Mutating a nanobody against a stress-response A/B barrel protein

The target was a stress-response A/B barrel domain-containing protein from an unclassified member of the Parcubacteria group.

Target sequence: MIIHVALFKWRSEAAPATIEKLINDIRGLKNKIPQIVDIYVGENFSKWAKEYTHAVVVTTRSREDLDAYRAHSDHKPIADLCDSLEADSIGFDFES

Starting nanobody, numbered sequentially along the chain: EVQLVESGGGLVQAGGSLRLSCVASGISIDLMTLAWYRQPPGNERDWVATIWEEKKTYADSVKGRFTVSRDNAKNTLYLQMNSLEPEDTATYYCWDILRNIWGQGTLVTVSS

Folding the sequences together gives this model.
């Protein structure tokens, strides 16, 4: 099982409603990208995350399926939203 | 105060071209992250293109046919649409991603 993790710190000028739309769009990818086994996205409630407020976790069966997820046409607008809204992000991929 | 107004839609024959405009007011367009979306009749809004700084990205269905650009002097975002197909029929919206501001849309109808 491949575990893809992304942590996000948003730009201070990003509207909360835009962040909410992004989060909902990410959740919707489950129904659009067959290579996704599970997808989780949520707001941090821990005080140890510094300024990173949201996490996305995607699981796939293989690295090939993770590559297919990243290349998928429905993923492209999500990546653009993330890039334009983030002040910083951390990506972390591992096998479990 | 910040507003986006789309224009340039209309009826066009398949294979034809249109240029859509999105005029911004209340803020300088060179500081915006902007996208074009479209809503075909009876469907949800679909992503078309994004422009951020000098980066431009396109949906696979329009790549090579559509070009996004901006004119800072006119505070206007453009969508040049070439080789139009009936499947391009939709209401086209521009979106200020950071502020979550949408225009009211402009209708494009492509006839066969």
């Amino acid at each position: 099982m491949i575990i893809h993790v992304a942590l996000f710190k948003w730009r201070s000028e990003a509207a909360p409603a835009t962040i909410e739309k992004l989060i909902n769009d990410i959740r919707g990818l489950k129904n659009k990208i067959p290579q996704i086994v599970d997808i989780y996205v949520g707001e941090n409630f821990s005080k140890w995350a510094k300024e990173y407020t949201h996490a996305v976790v995607v699981t796939t069966r293989s690295r090939e399926d993770l590559d297919a997820y990243r290349a998928h046409s429905d993923h492209k607008p999500i990546a653009d939203l993330c890039d334009s809204l983030e002040a910083d992000s951390i990506g972390f991929d591992f096998e479990s | 105060e910040v507003q986006l107004v789309e224009s340039g839609g209309g009826l066009v024959q398949a294979g034809g071209s249109l240029r859509l405009s999105c005029v911004a007011s209340g803020i300088s367009i060179d500081l915006m992250t902007l996208a074009w979306y479209r809503q075909p009749p009876g469907n949800e809004r679909d992503w078309v293109a994004t422009i951020w700084e000098e980066k431009k990205t396109y949906a696979d269905s329009v790549k090579g046919r559509f070009t996004v650009s901006r004119d800072n002097a006119k505070n206007t975002l453009y969508l040049q649409m070439n080789s139009l197909e009936p499947e391009d029929t939709a209401t086209y919206y521009c979106w200020d991603i950071l502020r979550n501001i949408w225009g009211q849309g402009t209708l494009v109808t492509v006839s066969s």

All structures and binding outcomes here were predicted by computer, not measured.

1. With glycine in place of Leu98 and tyrosine in place of Asn100, both in the binder's CDR3 loop, predicted binding was weaker than for the starting design. Leu98 had rested against target Arg11, Glu13 and Ala14 and shared a backbone hydrogen bond with Ala15, while Asn100 had touched target Ala17. The variant could not be placed reliably on the target. Glycine removes the side chain and loosens the backbone, a plausible cost, though the bulky tyrosine may also have mattered.

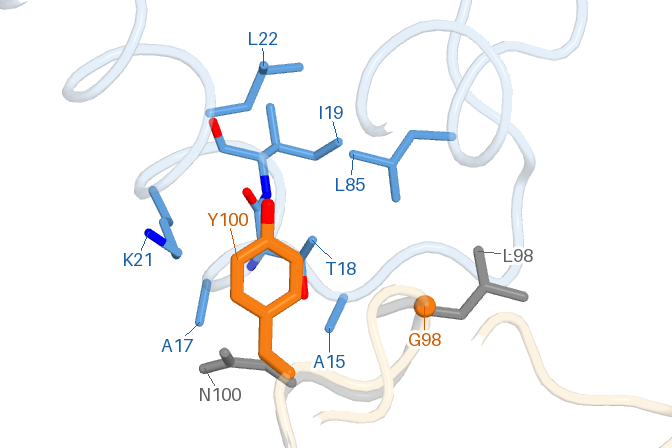
Gly98 and Tyr100 overlaid on the earlier pose near target Ala15, Ala17 and Thr18, with old side chains gray, new ones orange and target residues blue. Only one of the repeated predictions is pictured each time, with dashes for its possible hydrogen bonds; the description keeps to bonds found in a majority of the models.

2. In this binder, tyrosine in place of Thr57 in CDR2 and proline in place of Leu98 reduced predicted binding. Thr57 had hydrogen-bonded to target Asp80, and no dependable model emerged to show what replaced that contact. Tyrosine may have carried its hydroxyl too far out, and proline, which has no backbone NH, may have disturbed the pairing with target Ala15.

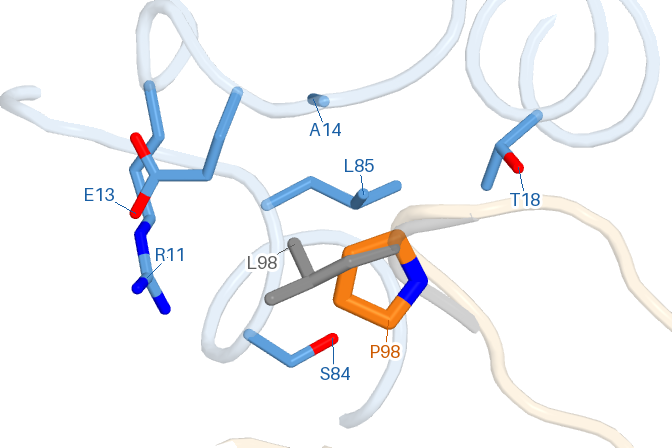
Proline in place of Leu98, overlaid on the earlier pose beside target Arg11, Glu13 and Ala14.

3. Arginine in place of both Thr50 in CDR2 and Trp95 in CDR3 was unfavorable for predicted binding. Thr50 had only grazed target Asp80, but Trp95 had lain against target Thr18, Lys21 and Leu81. The new arrangement was uncertain. Trading a broad aromatic ring for a positive charge beside a lysine was a likely penalty, although it could not be separated from the change at position 50.

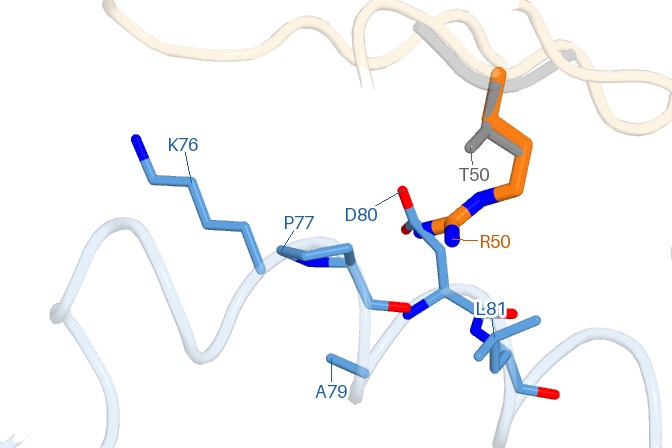
Arginine in place of Thr50, superimposed on the earlier pose near target Lys76, Pro77 and Asp80.

4. The predicted effect of lysine in place of Thr50, glycine in place of Arg99 and tryptophan in place of Asn100 was a reduction in binding against the running best. Thr50 and Asn100 had sat by target Asp80 and Ala17 respectively, and Arg99 in CDR3 had brushed target Ala15 and Thr18. These modest contacts did not readily explain the loss, and the variant gave no trustworthy structure.

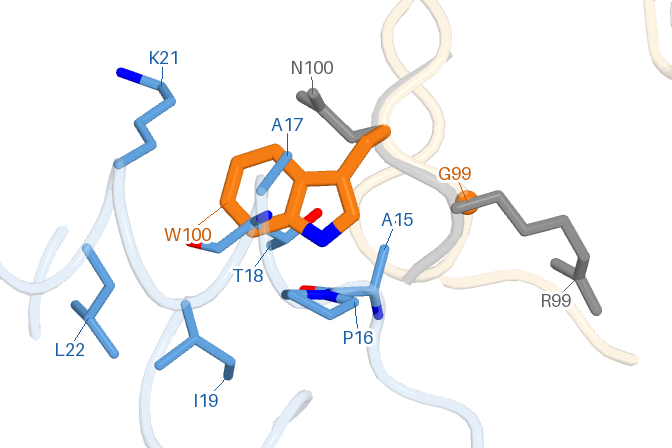
Gly99 and Trp100 of the binder, laid onto the earlier pose near target Ala15, Ala17 and Thr18.

5. This variant put glutamine in place of both Trp95 and Ile97, and computed affinity decreased relative to the running best. The original CDR3 residues had both covered target Leu81, with Ile97 also reaching target Leu85 and making a backbone hydrogen bond to Thr18. Where the glutamines settled was unclear, but polar amides were probably poor partners for those leucines. The starting design remained the running best.

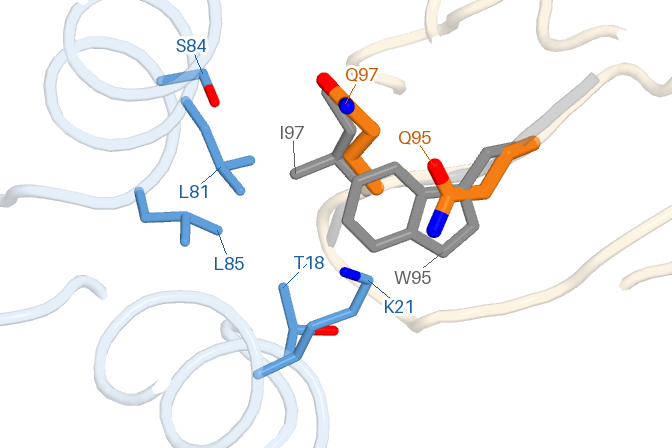
Glutamines in place of Trp95 and Ile97, with target Thr18, Lys21, Leu81 and Leu85.

6. With tyrosine in place of both Thr33 in CDR1 and Trp52 in CDR2, predicted binding was stronger than for the running best. Tyr33 kept the threonine's contact with target Ser84 and added a hydrogen bond to target Arg11. Where Trp52 had leaned on target Asp83 and Ser84, Tyr52 lay against Asp80 and Asp83 and hydrogen-bonded to them. The new hydroxyls seemed to suit this charged surface, though neither mutation was tested alone. Both were carried forward.

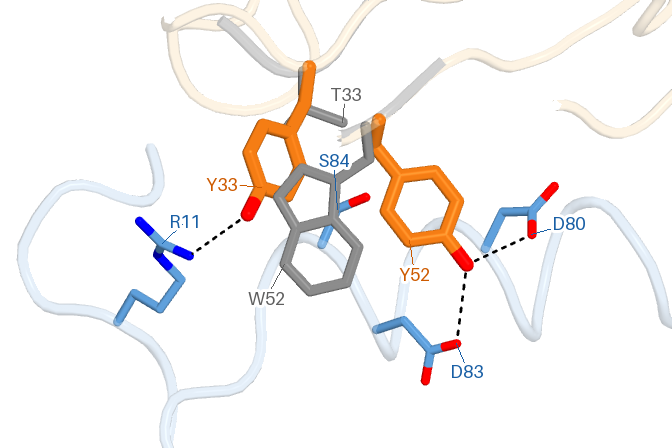
Tyrosines in place of Thr33 and Trp52, with target Arg11, Asp80, Asp83 and Ser84.

7. In the updated binder, threonine in place of Tyr33, serine in place of Thr50 and glutamine in place of Leu98 sharply reduced predicted binding. Tyr33 had bonded to target Arg11, Thr50 by now had a hydrogen bond to target Asp80, and Leu98 had sat against target Ala14. With no reliable complex to inspect, one reading was that threonine could not reach the arginine while the other mutations gave up nonpolar contact.

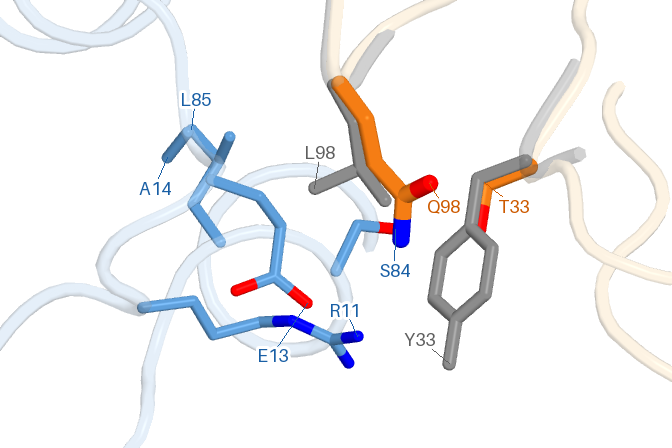
Thr33 and Gln98 of the binder, overlaid on the earlier pose near target Arg11, Ala14 and Ser84.

8. Glutamine in place of Tyr33, together with methionine in place of Trp95, was strongly unfavorable for predicted binding. The tyrosine had met target Arg11 and Ser84, and the tryptophan had spanned target Thr18, Lys21 and Leu81. The new contacts could not be assigned, but flexible chains may have covered these surfaces less well than the rings had.

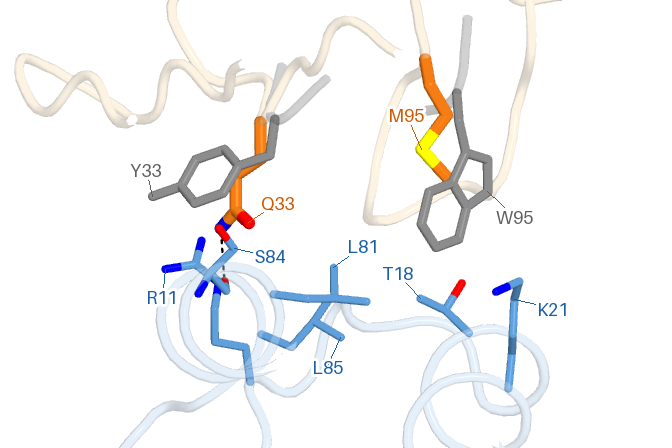
Gln33 and Met95 of the binder, with target Arg11, Thr18, Lys21, Leu81 and Ser84.

9. The effect of serine in place of Asp30 and aspartate in place of both Tyr33 and Asn100, judged against the running best, was an improvement in predicted binding. Asp33 turned the hydrogen bond with target Arg11 into a salt bridge and also hydrogen-bonded to target Ser84. Position 30 in CDR1 had no steady contact before or after, and Asp100 stayed against target Ala17. Elsewhere, Leu98 regained contact with target Glu13, while Thr50 lost its hydrogen bond to target Asp80. The charge pairing was a plausible contributor, but it was not isolated. All three mutations were kept.

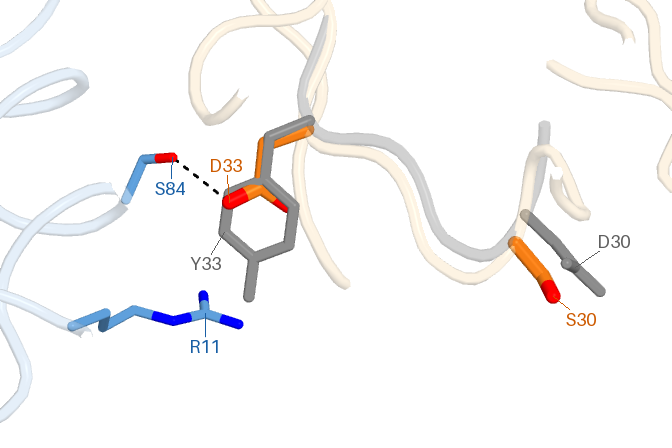
Serine in place of Asp30 and aspartate in place of Tyr33, with target Arg11 and Ser84.

10. Glutamate went in place of Tyr52 and leucine in place of Ile97, and computed affinity fell far below that of the running best. Tyr52 had bonded to target Asp80 and Asp83, which would be expected to repel a glutamate. Leucine branches differently from isoleucine and may have fitted less well against target Leu81 and Leu85. The modelled complex was too uncertain to distinguish these explanations.

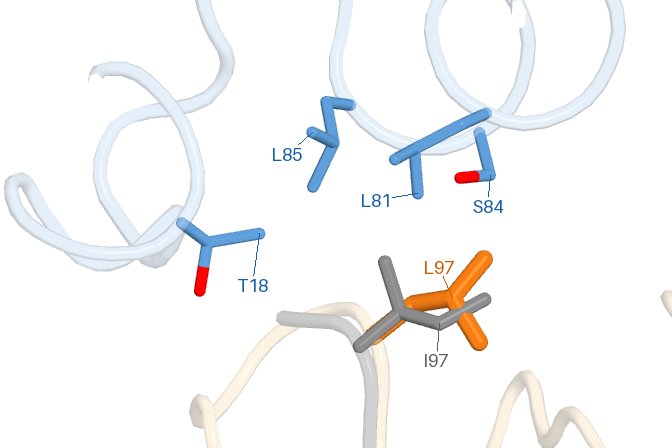
Leucine in place of Ile97, with target Thr18, Leu81, Ser84 and Leu85.

11. With lysine in place of Thr50 and glutamate in place of Asp100, predicted binding was much weaker than for the running best. Thr50 had touched target Asp80, and Asp100 had touched target Ala17. Although lysine could in principle pair with the target aspartate, no convincing binding mode appeared. Both mutations lengthened a side chain, so lack of room was one possibility.

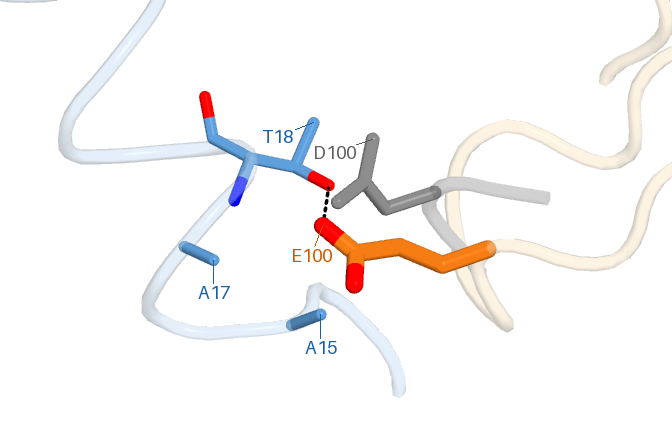
Glutamate in place of Asp100, with target Ala15, Ala17 and Thr18.

12. In the binder's CDR2, lysine in place of Glu53 and leucine in place of Tyr58 boosted predicted binding. Glu53 had made no lasting contact, whereas Lys53 hydrogen-bonded to the backbone of target Asp83. Leu58 gave up the tyrosine's faint contact with target Lys76, and Thr50 recovered its hydrogen bond to target Asp80. Swapping a negative charge for a positive one near these aspartates may have helped, though an indirect effect of Leu58 remained possible. This variant became the running best.

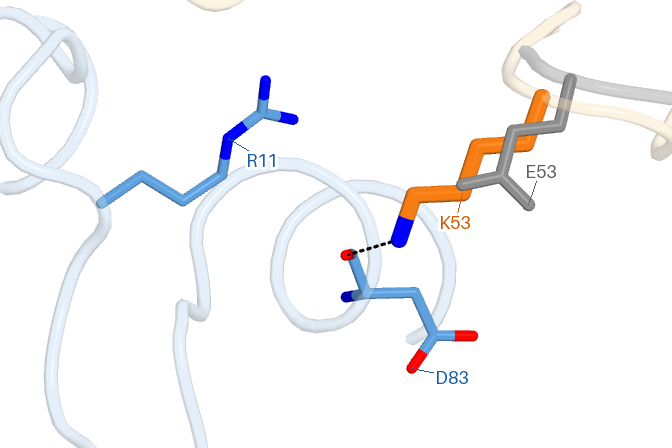
Lysine in place of Glu53, with target Arg11 and Asp83.

13. Isoleucine in place of both Tyr52 and Leu98 was roughly neutral for predicted binding. Ile52 still touched target Asp80 but lacked the tyrosine's hydrogen bonds. Ile98 preserved the backbone bond to target Ala15 and lay against Glu13 instead of Arg11, Ala14 and Leu85. Binder Lys55 gained a salt bridge to target Asp80, binder Thr57 shifted its packing from Asp80 to target Lys76, and binder Asp100 left target Ala17. Gains and losses may have cancelled out. Neither mutation was kept.

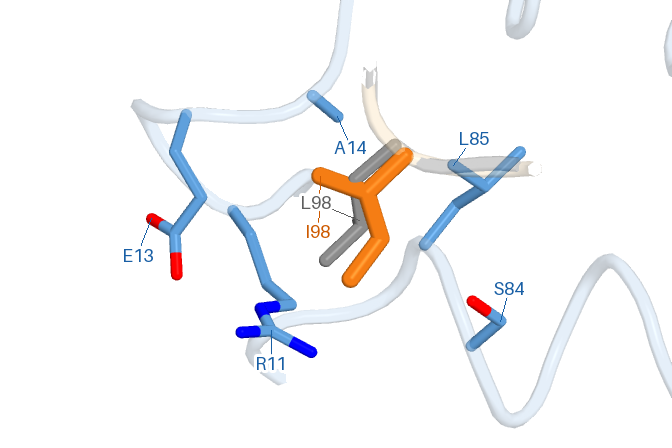
Isoleucine in place of Leu98, with target Arg11, Glu13, Ala14 and Leu85.

14. The predicted effect of asparagine in place of Tyr52, valine in place of Ile97 and lysine in place of Leu98 was a large reduction in binding. The variant's position on the target was unresolved, but the old contacts suggested several costs. Asparagine may have fallen short of target Asp80 and Asp83, valine offered less surface to target Leu81 and Leu85, and lysine put a positive charge where leucine had touched target Arg11.

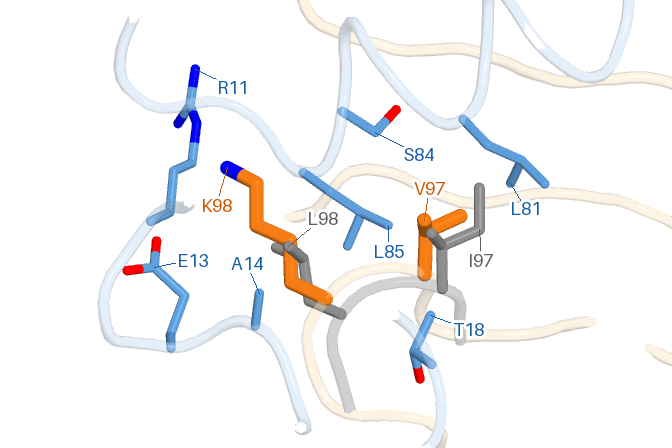
Val97 and Lys98 of the binder, with target Arg11, Ala14, Leu81 and Leu85.

15. This variant carried threonine in place of Ile97 and tyrosine in place of Asp100, and computed affinity dropped steeply relative to the running best. Its contacts could not be read with confidence. Threonine is branched like isoleucine but smaller and more polar, probably a poor trade against target Leu81 and Leu85. The tyrosine may also have crowded the spot where aspartate had met target Ala17.

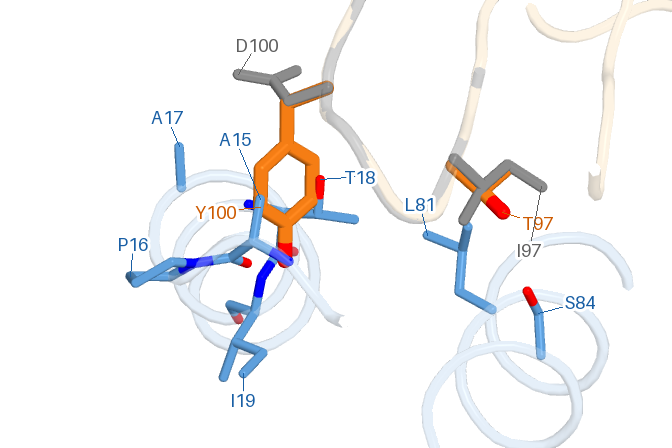
Thr97 and Tyr100 of the binder, superimposed on the earlier pose near target Ala17, Thr18 and Leu81.

16. With glycine in place of Thr50 and methionine in place of Leu98, predicted binding was weaker than for the running best. Met98 kept the leucine's contacts and added target Glu13, but Gly50 lost the threonine's hold on target Asp80. Binder Asp33 also lost its salt bridge to target Arg11, and Tyr52 its hydrogen bonds to target Asp80 and Asp83. A new salt bridge from binder Lys55 to Asp80 apparently did not make up for this wider loosening.

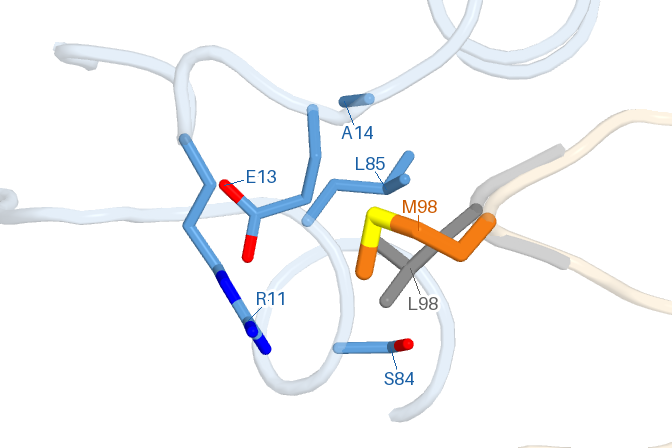
Methionine in place of Leu98, with target Arg11, Glu13, Ala14 and Leu85.

17. In this binder, tryptophan in place of Asp33 and arginine in place of Thr57 greatly reduced predicted binding. The mutations removed the carboxylate that had engaged target Arg11 and Ser84 and the hydroxyl that had bonded to target Asp80. No well-defined complex resulted, and the much larger replacements may have been unable to rebuild those polar links.

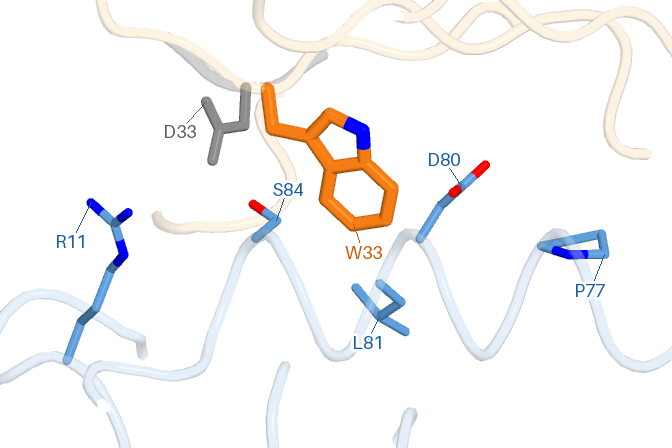
Tryptophan in place of Asp33, with target Arg11, Asp80, Leu81 and Ser84.

18. Asparagine in place of both Thr50 and Ile97 was highly unfavorable for predicted binding. Thr50 had bonded to target Asp80, and Ile97 had nestled against target Leu81 and Leu85. The new geometry was in doubt, but a polar amide again seemed ill suited to the leucines, and asparagine may not have reproduced the threonine's bond.

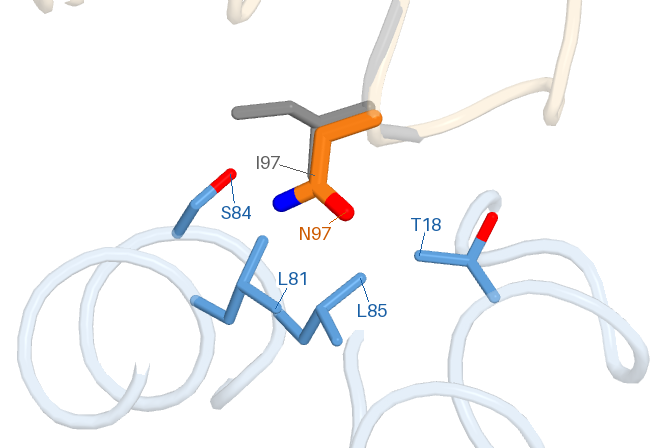
Asparagine in place of Ile97, laid onto the earlier pose near target Thr18, Leu81 and Leu85.

The best design overall was variant 12: EVQLVESGGGLVQAGGSLRLSCVASGISISLMDLAWYRQPPGNERDWVATIYKEKKTLADSVKGRFTVSRDNAKNTLYLQMNSLEPEDTATYYCWDILRDIWGQGTLVTVSS

It differed from the start by Ser30, Asp33, Tyr52, Lys53, Leu58 and Asp100. Its predicted binding was far stronger than the starting design's, and its interface was modelled with moderate confidence.

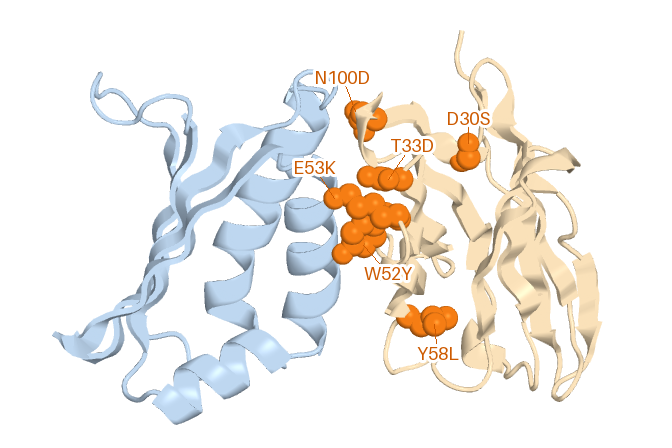
The final complex, with the target pale blue, the binder pale orange and the side chains that differ from the start as orange spheres.

The predictions favored a binder that met the target's nonpolar patch with CDR3. Trp95 and Ile97 together covered target Leu81 and Leu85, and every variant that changed either fared worse, though always with more than one mutation present. Position 98 appeared to want a hydrophobic side chain and an intact backbone bond to target Ala15, with leucine or isoleucine both acceptable.

On the polar side, the predictions favored aspartate at binder position 33, facing target Arg11 and Ser84. Around target Asp80 and Asp83, they favored hydroxyls from Thr50, Tyr52 and Thr57 and positive charges from Lys53 and Lys55, although one variant held level without the tyrosine. The framework contributed too, with Trp47 against target Lys76 and Pro77 and Asp60 paired with that same lysine, despite the like charge of binder Lys63 nearby.

The choices to avoid, inferred from combined mutations, were polar residues at binder positions 95, 97 and 98, glycine or proline at 98, a negative charge at 52, and larger side chains at 57 or 100. Every variant that replaced Thr50 was also predicted to bind less well, even with lysine or arginine offered to target Asp80, which suggested that a complementary charge helped only where the side chain also fitted.